What this NIPSNAP protein wants from a nanobody at its helix-and-loop face

The surface this binder covers is a helix end running into a loop, with a second helix and a strand alongside. It is mixed ground: small and greasy side chains sit among charged ones, and the loop leaves some of its backbone open to hydrogen bonding. The target is the NIPSNAP protein from Kribbella, and the binder is a nanobody. Every structure and every verdict here is computed, a judgement of predicted interface quality; no experiment stands behind any of it.

Target sequence: MITCVVEYVIDPAKIEAFEEFGRRWIELVDRHGGTHHGYYLPSEGASDRALALFSFPSLAEYEQYRALFGVDPDFVAADKIRDESGCVLRYDRTFMRPLT
Starting nanobody, the first incumbent: QVQLVESGGGLVQAGGSLRLSCAASGLTDNVQAIGWFRQAPGKEREFVAAILINGRLRYADSVKGRFTISRDNSKNTQYLQMNSLKPEDTAVYYCAAIFWDDDSPPGYKYYWGQGTQVTVSS

Here is the predicted structure of the unmutated complex.
Amino acid sequence: MITCVVEYVIDPAKIEAFEEFGRRWIELVDRHGGTHHGYYLPSEGASDRALALFSFPSLAEYEQYRALFGVDPDFVAADKIRDESGCVLRYDRTFMRPLT
Amino acid sequence: QVQLVESGGGLVQAGGSLRLSCAASGLTDNVQAIGWFRQAPGKEREFVAAILINGRLRYADSVKGRFTISRDNSKNTQYLQMNSLKPEDTAVYYCAAIFWDDDSPPGYKYYWGQGTQVTVSS
């Protein structure tokens, strides 16, 4: 079991687009062999930071999922929301092992 | 630098066949998929078929069962065999390489060929 941690820097003026992007991405991860643990949005403090966590049974299954990026129409549609709105300014992706 | 060169387009009658080729050069180890997209006049570019890095094949529903994608690794060339062509398949067909790109929000980047016209007459 591995967990992907995505740290976003977002444009706060585009938060609604980021929310729609996140809702779609939750479904895509769940449909393609992952478990999404949710998006975490600004509440108090910095207005431009968000976090997403999701897990896969292995890196091999993660690689099968990521190979659909830019190819699968549902992934492309979700990315179009982000790209057209400009809601994500940058991100950082880290893989971690869960402590259980 | 990445270069993609398409060939094999043309005019064909409905029910006919064409085979498109894409010669690739400059591909790096972060390649994620190689495939085909198409764009009809007045429409957005849409996915057609791809070969993923793990060797799996993907097809758009509209072409499944009619189109076959394949690759000759010794020549860095991929092929799209298009059978049972319909007027709705008329479009410019683009070869695309999709690369993993951790520096962008989608996590990938496209490189496009120049496109080759496919026209299917009824």

Binder residues are numbered straight along the chain, not by an antibody scheme. In the starting model, CDR1 contributes Q32, whose side chain hydrogen-bonds to the backbone of target R66 and F69 and lies against A67. In CDR2, A50 and L52 rest on V71, L52 also reaches A67, and R58 pairs its charge with D72 while covering L68. CDR3 brings W100 against R66, and Y108 and Y110 against the loop around G70. From the framework, F47 meets V71 and E44 forms a salt bridge with K80. Each problem below changes the incumbent, the best design so far.

Problem. In CDR3, I98 makes only light contact with target F69, G70 and V71. Is I98->R harmful or helpful to the complex with the target?

Solution. Harmful, by prediction, and the incumbent stays. The model gives no trustworthy placement for R98, so its contacts are unknown. A likely reason is that a long, charged side chain suits this mostly greasy patch less well than isoleucine does.

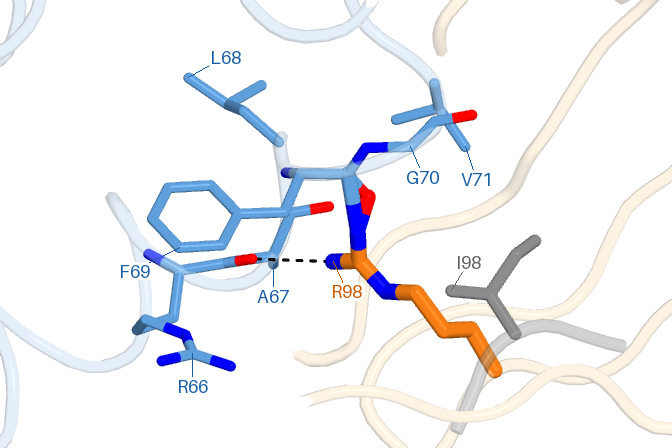
I98->R near target residues R66, A67, L68, F69, G70 and V71, with the old side chain gray, the new one orange and the target's residues blue. Here and below, any dashes link polar atoms that lie close in one sampled model; the text counts only contacts that most of the models share.

Problem. R56 in CDR2 lightly touches target Q64, and D101 in CDR3 lightly touches Y91. P105, also in CDR3, packs against Y91 while its backbone hydrogen-bonds to R82. Suppose R56->L/D101->L/P105->Q were present. Would this binder become a poorer binder of the target?

Solution. Yes, a poorer one is predicted, and the incumbent is kept. None of the three new side chains is placed reliably. P105 has the most contact to lose, but the mutations came together, so the blame cannot be divided.

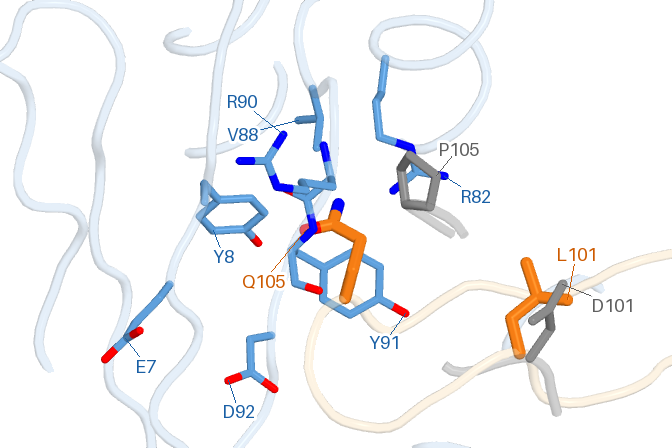
P105->Q and D101->L laid onto the earlier design's pose, with target residues including R82, R90 and Y91.

Problem. Y108 in CDR3 packs on target F69, G70 and D79, and also hydrogen-bonds to D79. Give a verdict on Y108->I: tighter, looser, or same binding?

Solution. Looser, the model expects, so the incumbent stands. The position of I108 is uncertain. Still, isoleucine is greasy but has neither an aromatic ring nor a hydroxyl, so it cannot make a side-chain hydrogen bond to D79. That loss probably matters.

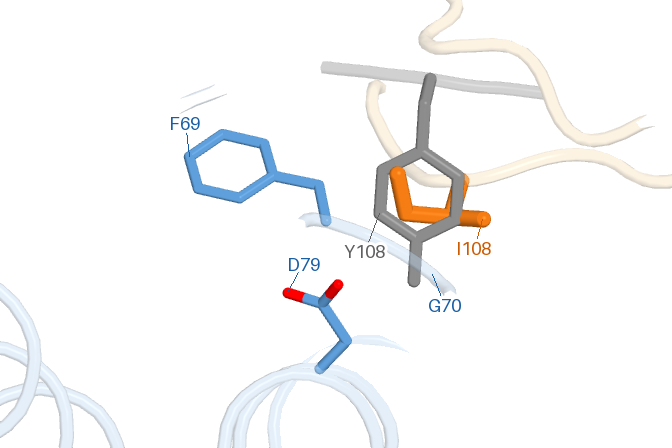
Y108->I beside target residues F69, G70 and D79.

Problem. Y110, near the end of CDR3, packs on target G70, and its side chain hydrogen-bonds to that residue's backbone. Does Y110->G make this binder a better binder?

Solution. No, a worse one by prediction, and the incumbent is unchanged. The modelled pose of the variant is not dependable, but glycine has no side chain with which to pack or hydrogen-bond. The likely cost is simply the loss of everything the tyrosine side chain was doing.

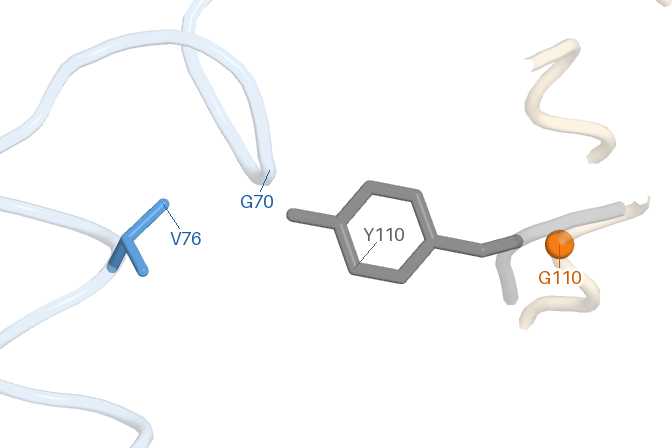
Y110->G laid onto the earlier design's pose, with target residues G70 and V76.

Problem. L52 in CDR2 packs on target A67 and V71. P106 in CDR3 makes slight contact with F69, D79, R82 and Y91, and Y110 holds G70 as before. If it isn't too much trouble, could you let me know whether L52->A/P106->D/Y110->T is likely to hurt the interaction with the target?

Solution. Yes, it likely hurts it, and the incumbent remains. The new contacts cannot be read with confidence. Alanine is smaller than leucine and threonine smaller than tyrosine, so lost coverage is a reasonable suspicion, though the variant does not show which mutation costs most.

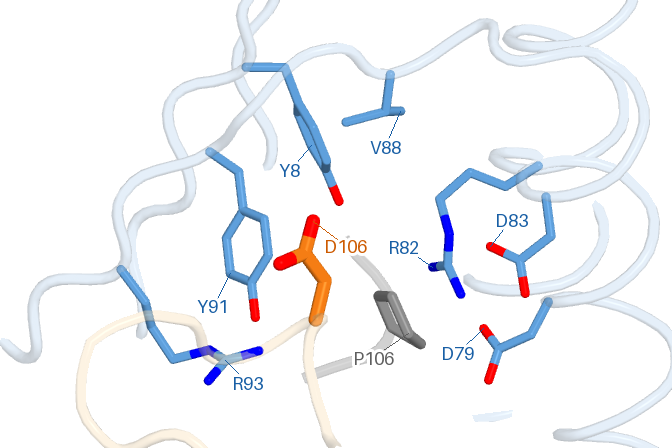
P106->D laid onto the earlier design's pose, with target residues including D79, R82, D83 and Y91.

Problem. Q32 hydrogen-bonds to the backbone of target R66 and F69 and packs on A67; P105 and P106 lie near R82 and Y91. Is Q32->D/P105->A/P106->A harmful or helpful to the complex with the target?

Solution. Harmful, according to the prediction, so the incumbent holds. No new contact is modelled firmly enough to describe. The variant alters CDR1 and CDR3 at once, and from this result alone the fault could lie in either.

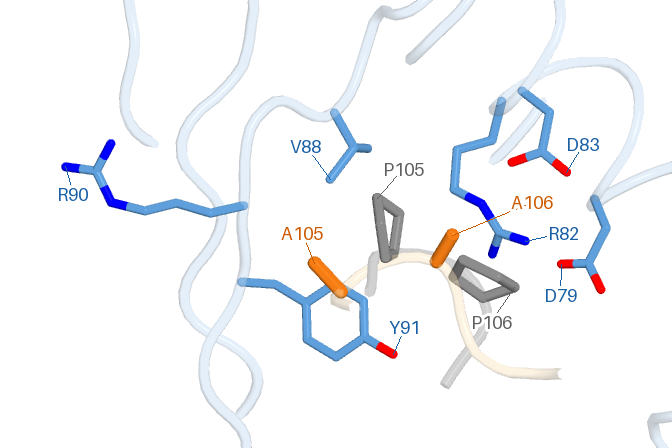
P105->A and P106->A near target residues including D79, R82, R90 and Y91.

Problem. L52 covers target A67 and V71, D101 brushes Y91, and Y108 packs on F69, G70 and D79 with a hydrogen bond to D79. Suppose L52->M/D101->E/Y108->F were present. Would this binder become a poorer binder of the target?

Solution. Yes, a poorer one is expected, and the incumbent survives. The replacements have no reliable pose. Phenylalanine keeps the ring of tyrosine but lacks its hydroxyl, so a lost hydrogen bond to D79 may contribute; the other two mutations may too.

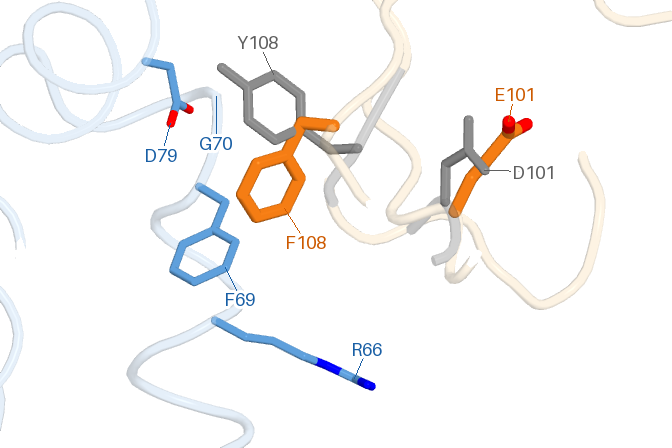
Y108->F and D101->E laid onto the earlier design's pose, with target residues R66, F69, G70 and D79.

Problem. Here Q32, with its hydrogen bonds to the backbone of target R66 and F69, changes along with L52, which packs on A67 and V71, and D101, which lies near Y91. Give a verdict on Q32->R/L52->W/D101->E: tighter, looser, or same binding?

Solution. Looser, in the model's view, and the incumbent is retained. Where the new side chains settle is unclear. R32 would bring a positive charge close to the target's own R66, which is unlikely to help, but the three effects remain tangled.

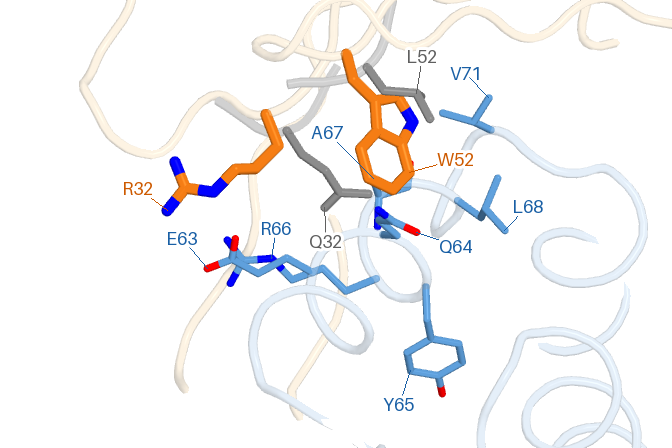
L52->W and Q32->R laid onto the earlier design's pose, with target residues including Q64, R66, A67 and V71.

Problem. S104 in CDR3 reaches target Y91 through a hydrogen bond from its own backbone. Does S104->T make this binder a better binder?

Solution. No, it is predicted to be no different, so the incumbent is not replaced. T104 makes only slight contact with Y91, and the backbone hydrogen bond is no longer seen. Serine and threonine are close in size and polarity, which fits a small effect; the lost bond apparently counts for little.

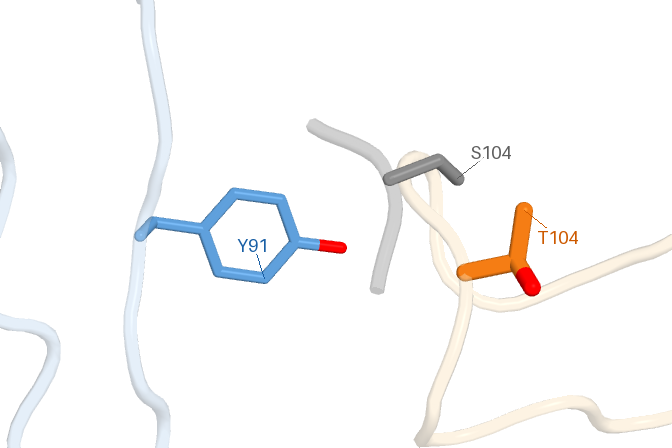
S104->T beside target residue Y91.

Problem. Q32 now changes alone, with its side-chain hydrogen bonds to the backbone of target R66 and F69 and its packing on A67 at stake. If it isn't too much trouble, could you let me know whether Q32->D is likely to hurt the interaction with the target?

Solution. Yes, it likely hurts it, and the incumbent stays. D32 has no confident placement. Aspartate is shorter than glutamine and negatively charged, so it probably cannot replace the same contacts. This mutation is predicted to be costly even without the proline changes it accompanied earlier.

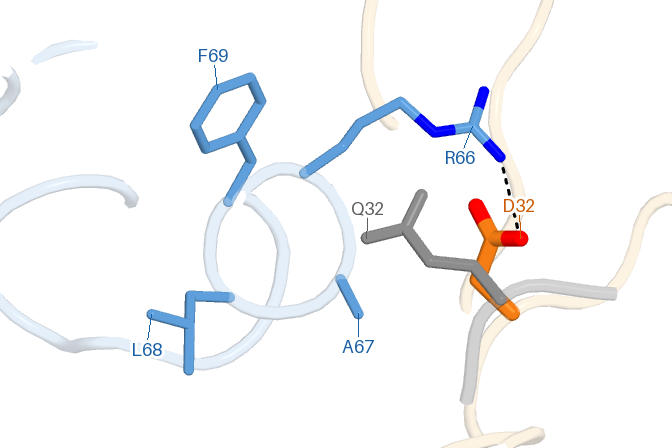
Q32->D near target residues R66, A67, L68 and F69.

Problem. R58 in CDR2 packs on target L68 and forms a salt bridge with D72. Is R58->Y harmful or helpful to the complex with the target?

Solution. Helpful, and by a large predicted margin; the variant becomes the incumbent, carrying Y58 forward. Y58 packs on L68, V71 and D72 and hydrogen-bonds to D72. The aromatic side chain gives up the salt bridge but probably gains from covering more greasy surface while still satisfying D72.

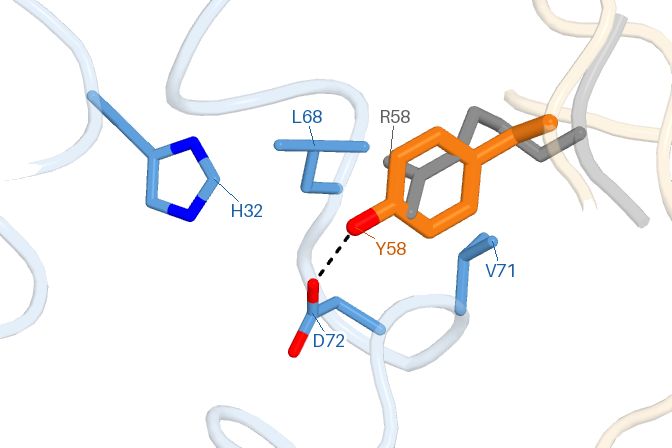
R58->Y near target residues H32, L68, V71 and D72.

Problem. In the new incumbent, Q32 hydrogen-bonds to the backbone of target A67 and F69 and packs on A67. N54 in CDR2 hydrogen-bonds to Q64, and P106 lightly touches F69, D79 and R82. Suppose Q32->Y/N54->G/P106->A were present. Would this binder become a poorer binder of the target?

Solution. No, a far better one is predicted, and all three mutations are carried forward. Y32 packs on A67 and keeps a hydrogen bond to the backbone of F69, G54 has no steady contact, and A106 lightly meets R82 and Y91. The aromatic Y32 is a plausible source of the gain, but the trio was not separated.

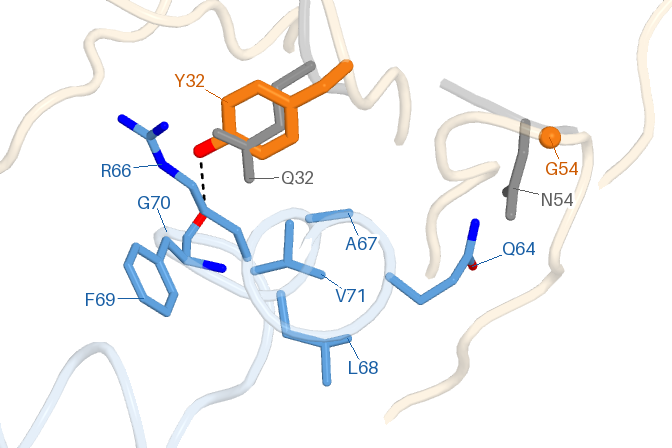
Q32->Y and N54->G near target residues including Q64, R66, A67 and F69.

Problem. L52 packs on target A67 and V71, W100 in CDR3 packs on R66, and Y108 packs on F69 and G70 with a hydrogen bond to D79. Give a verdict on L52->E/W100->R/Y108->D: tighter, looser, or same binding?

Solution. Much looser, by prediction, and the incumbent stays. The new contacts cannot be trusted. The charges look badly matched: R100 would face the target's R66, and D108 its D79, like against like. The share of each mutation is unknown.

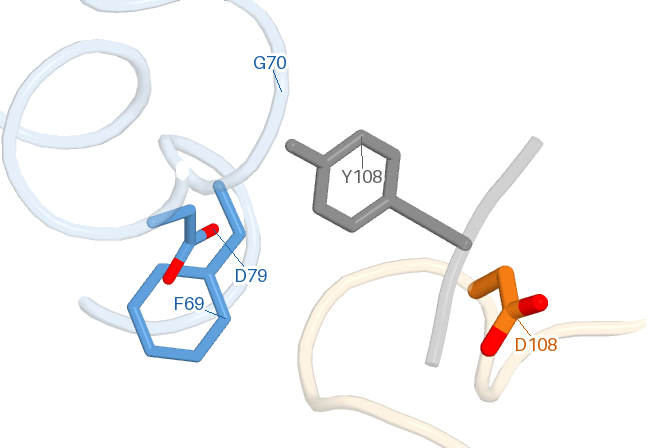
Y108->D beside target residues F69, G70 and D79.

Problem. Y58 packs on target L68, V71 and D72 and hydrogen-bonds to D72; I98 grazes F69, G70 and V71; Y108 holds F69, G70 and D79. Does Y58->M/I98->Y/Y108->A make this binder a better binder?

Solution. No, a far worse one is expected, and the incumbent is kept. The model offers no firm pose for the replacements. Methionine and alanine cannot supply the side-chain hydrogen bonds that the two tyrosines make to D72 and D79, a likely part of the loss.

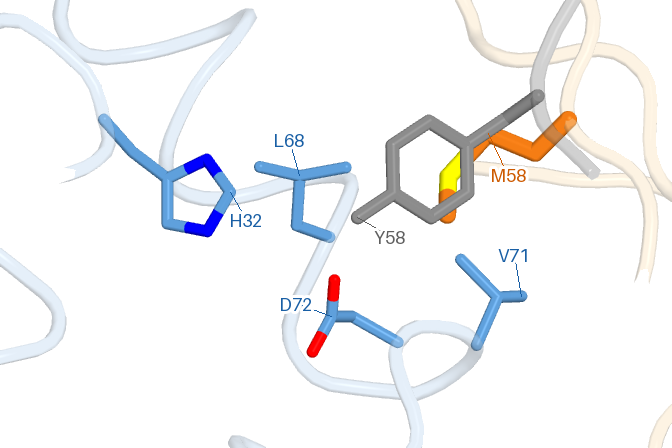
Y58->M near target residues H32, L68, V71 and D72.

Problem. Y32 packs on target A67 and hydrogen-bonds to the backbone of F69. If it isn't too much trouble, could you let me know whether Y32->L is likely to hurt the interaction with the target?

Solution. Yes, it likely hurts it badly, so the incumbent remains. L32 packs on R66 and A67, and the backbone of G107 gains a hydrogen bond to R66. Since packing persists, the missing hydrogen bond to F69 is the likelier cost, though the contacts hardly explain so large a fall.

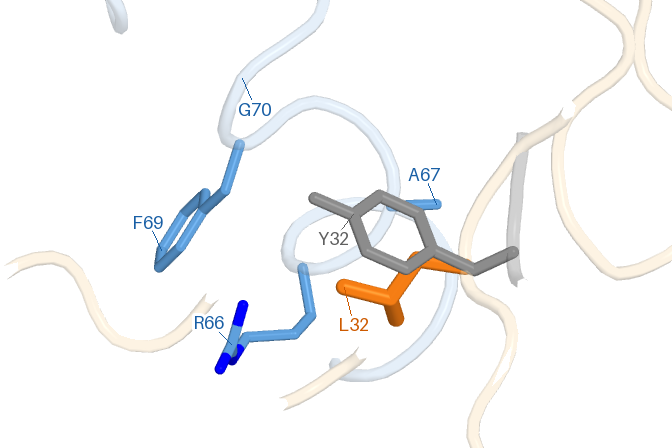
Y32->L near target residues R66, A67, F69 and G70.

Problem. I53 in CDR2 lightly touches target Q64 and A67, Y58 covers L68, V71 and D72 with a hydrogen bond to D72, and W100 packs on R66. Is I53->K/Y58->K/W100->P harmful or helpful to the complex with the target?

Solution. Harmful, and severely so in the prediction; the incumbent stands. The new poses are unreliable. K58 could still offer a charge to D72, but it has no aromatic ring to spread over L68 and V71. Losing the tryptophan may matter as well, and the variant cannot separate them.

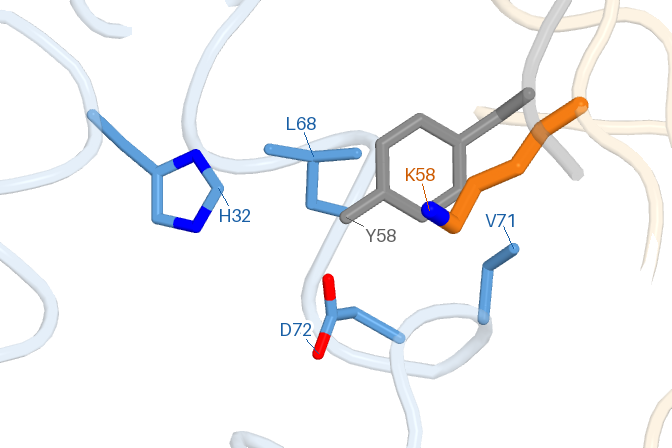
Y58->K near target residues H32, L68, V71 and D72.

The last incumbent is the overall best. It differs from the start by Q32->Y/N54->G/R58->Y/P106->A and is predicted to be far better, with moderate confidence in its modelled interface.

Final design: QVQLVESGGGLVQAGGSLRLSCAASGLTDNVYAIGWFRQAPGKEREFVAAILIGGRLYYADSVKGRFTISRDNSKNTQYLQMNSLKPEDTAVYYCAAIFWDDDSPAGYKYYWGQGTQVTVSS

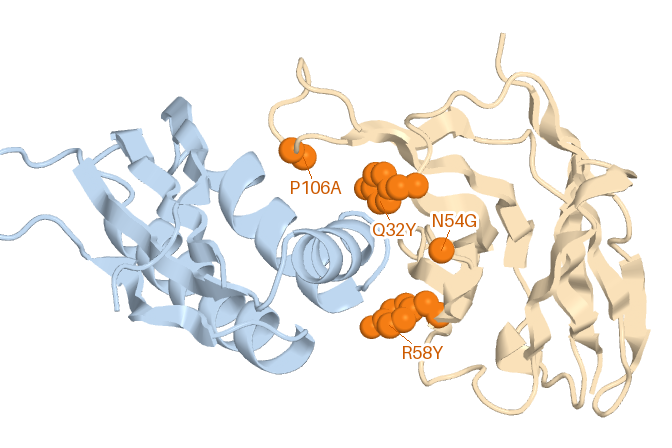
The whole final complex, with the target pale blue, the binder pale orange and the side chains that differ from the start shown as orange spheres.

What does this target want from a binder? The predictions favor a tyrosine at position 58, able to cover L68 and V71 and hydrogen-bond to D72. This is the clearest lesson, because R58->Y was tried alone. At position 32 they favor a side chain that both packs on A67 and hydrogen-bonds to the backbone of F69. Tyrosine does so in the best design; aspartate in place of glutamine, and leucine in place of tyrosine, each fell short alone.

Around G70, Y108 and Y110 both look worth keeping. Isoleucine at 108 and glycine at 110 were each predicted to be worse alone, and the other replacements fared badly in company. L52 against A67 and V71, and W100 against R66, are probably best left greasy and aromatic respectively, but they changed only alongside other residues. I98 should not become arginine, while position 104 tolerates threonine. The benefit of G54 and A106 remains unseparated from that of Y32. The salt bridge from E44 to K80 persists in the final model, but its value was never tested.

What to avoid, then, is charge placed on the greasy patch or facing its like, and trimming the tyrosines that combine an aromatic surface with a hydrogen bond.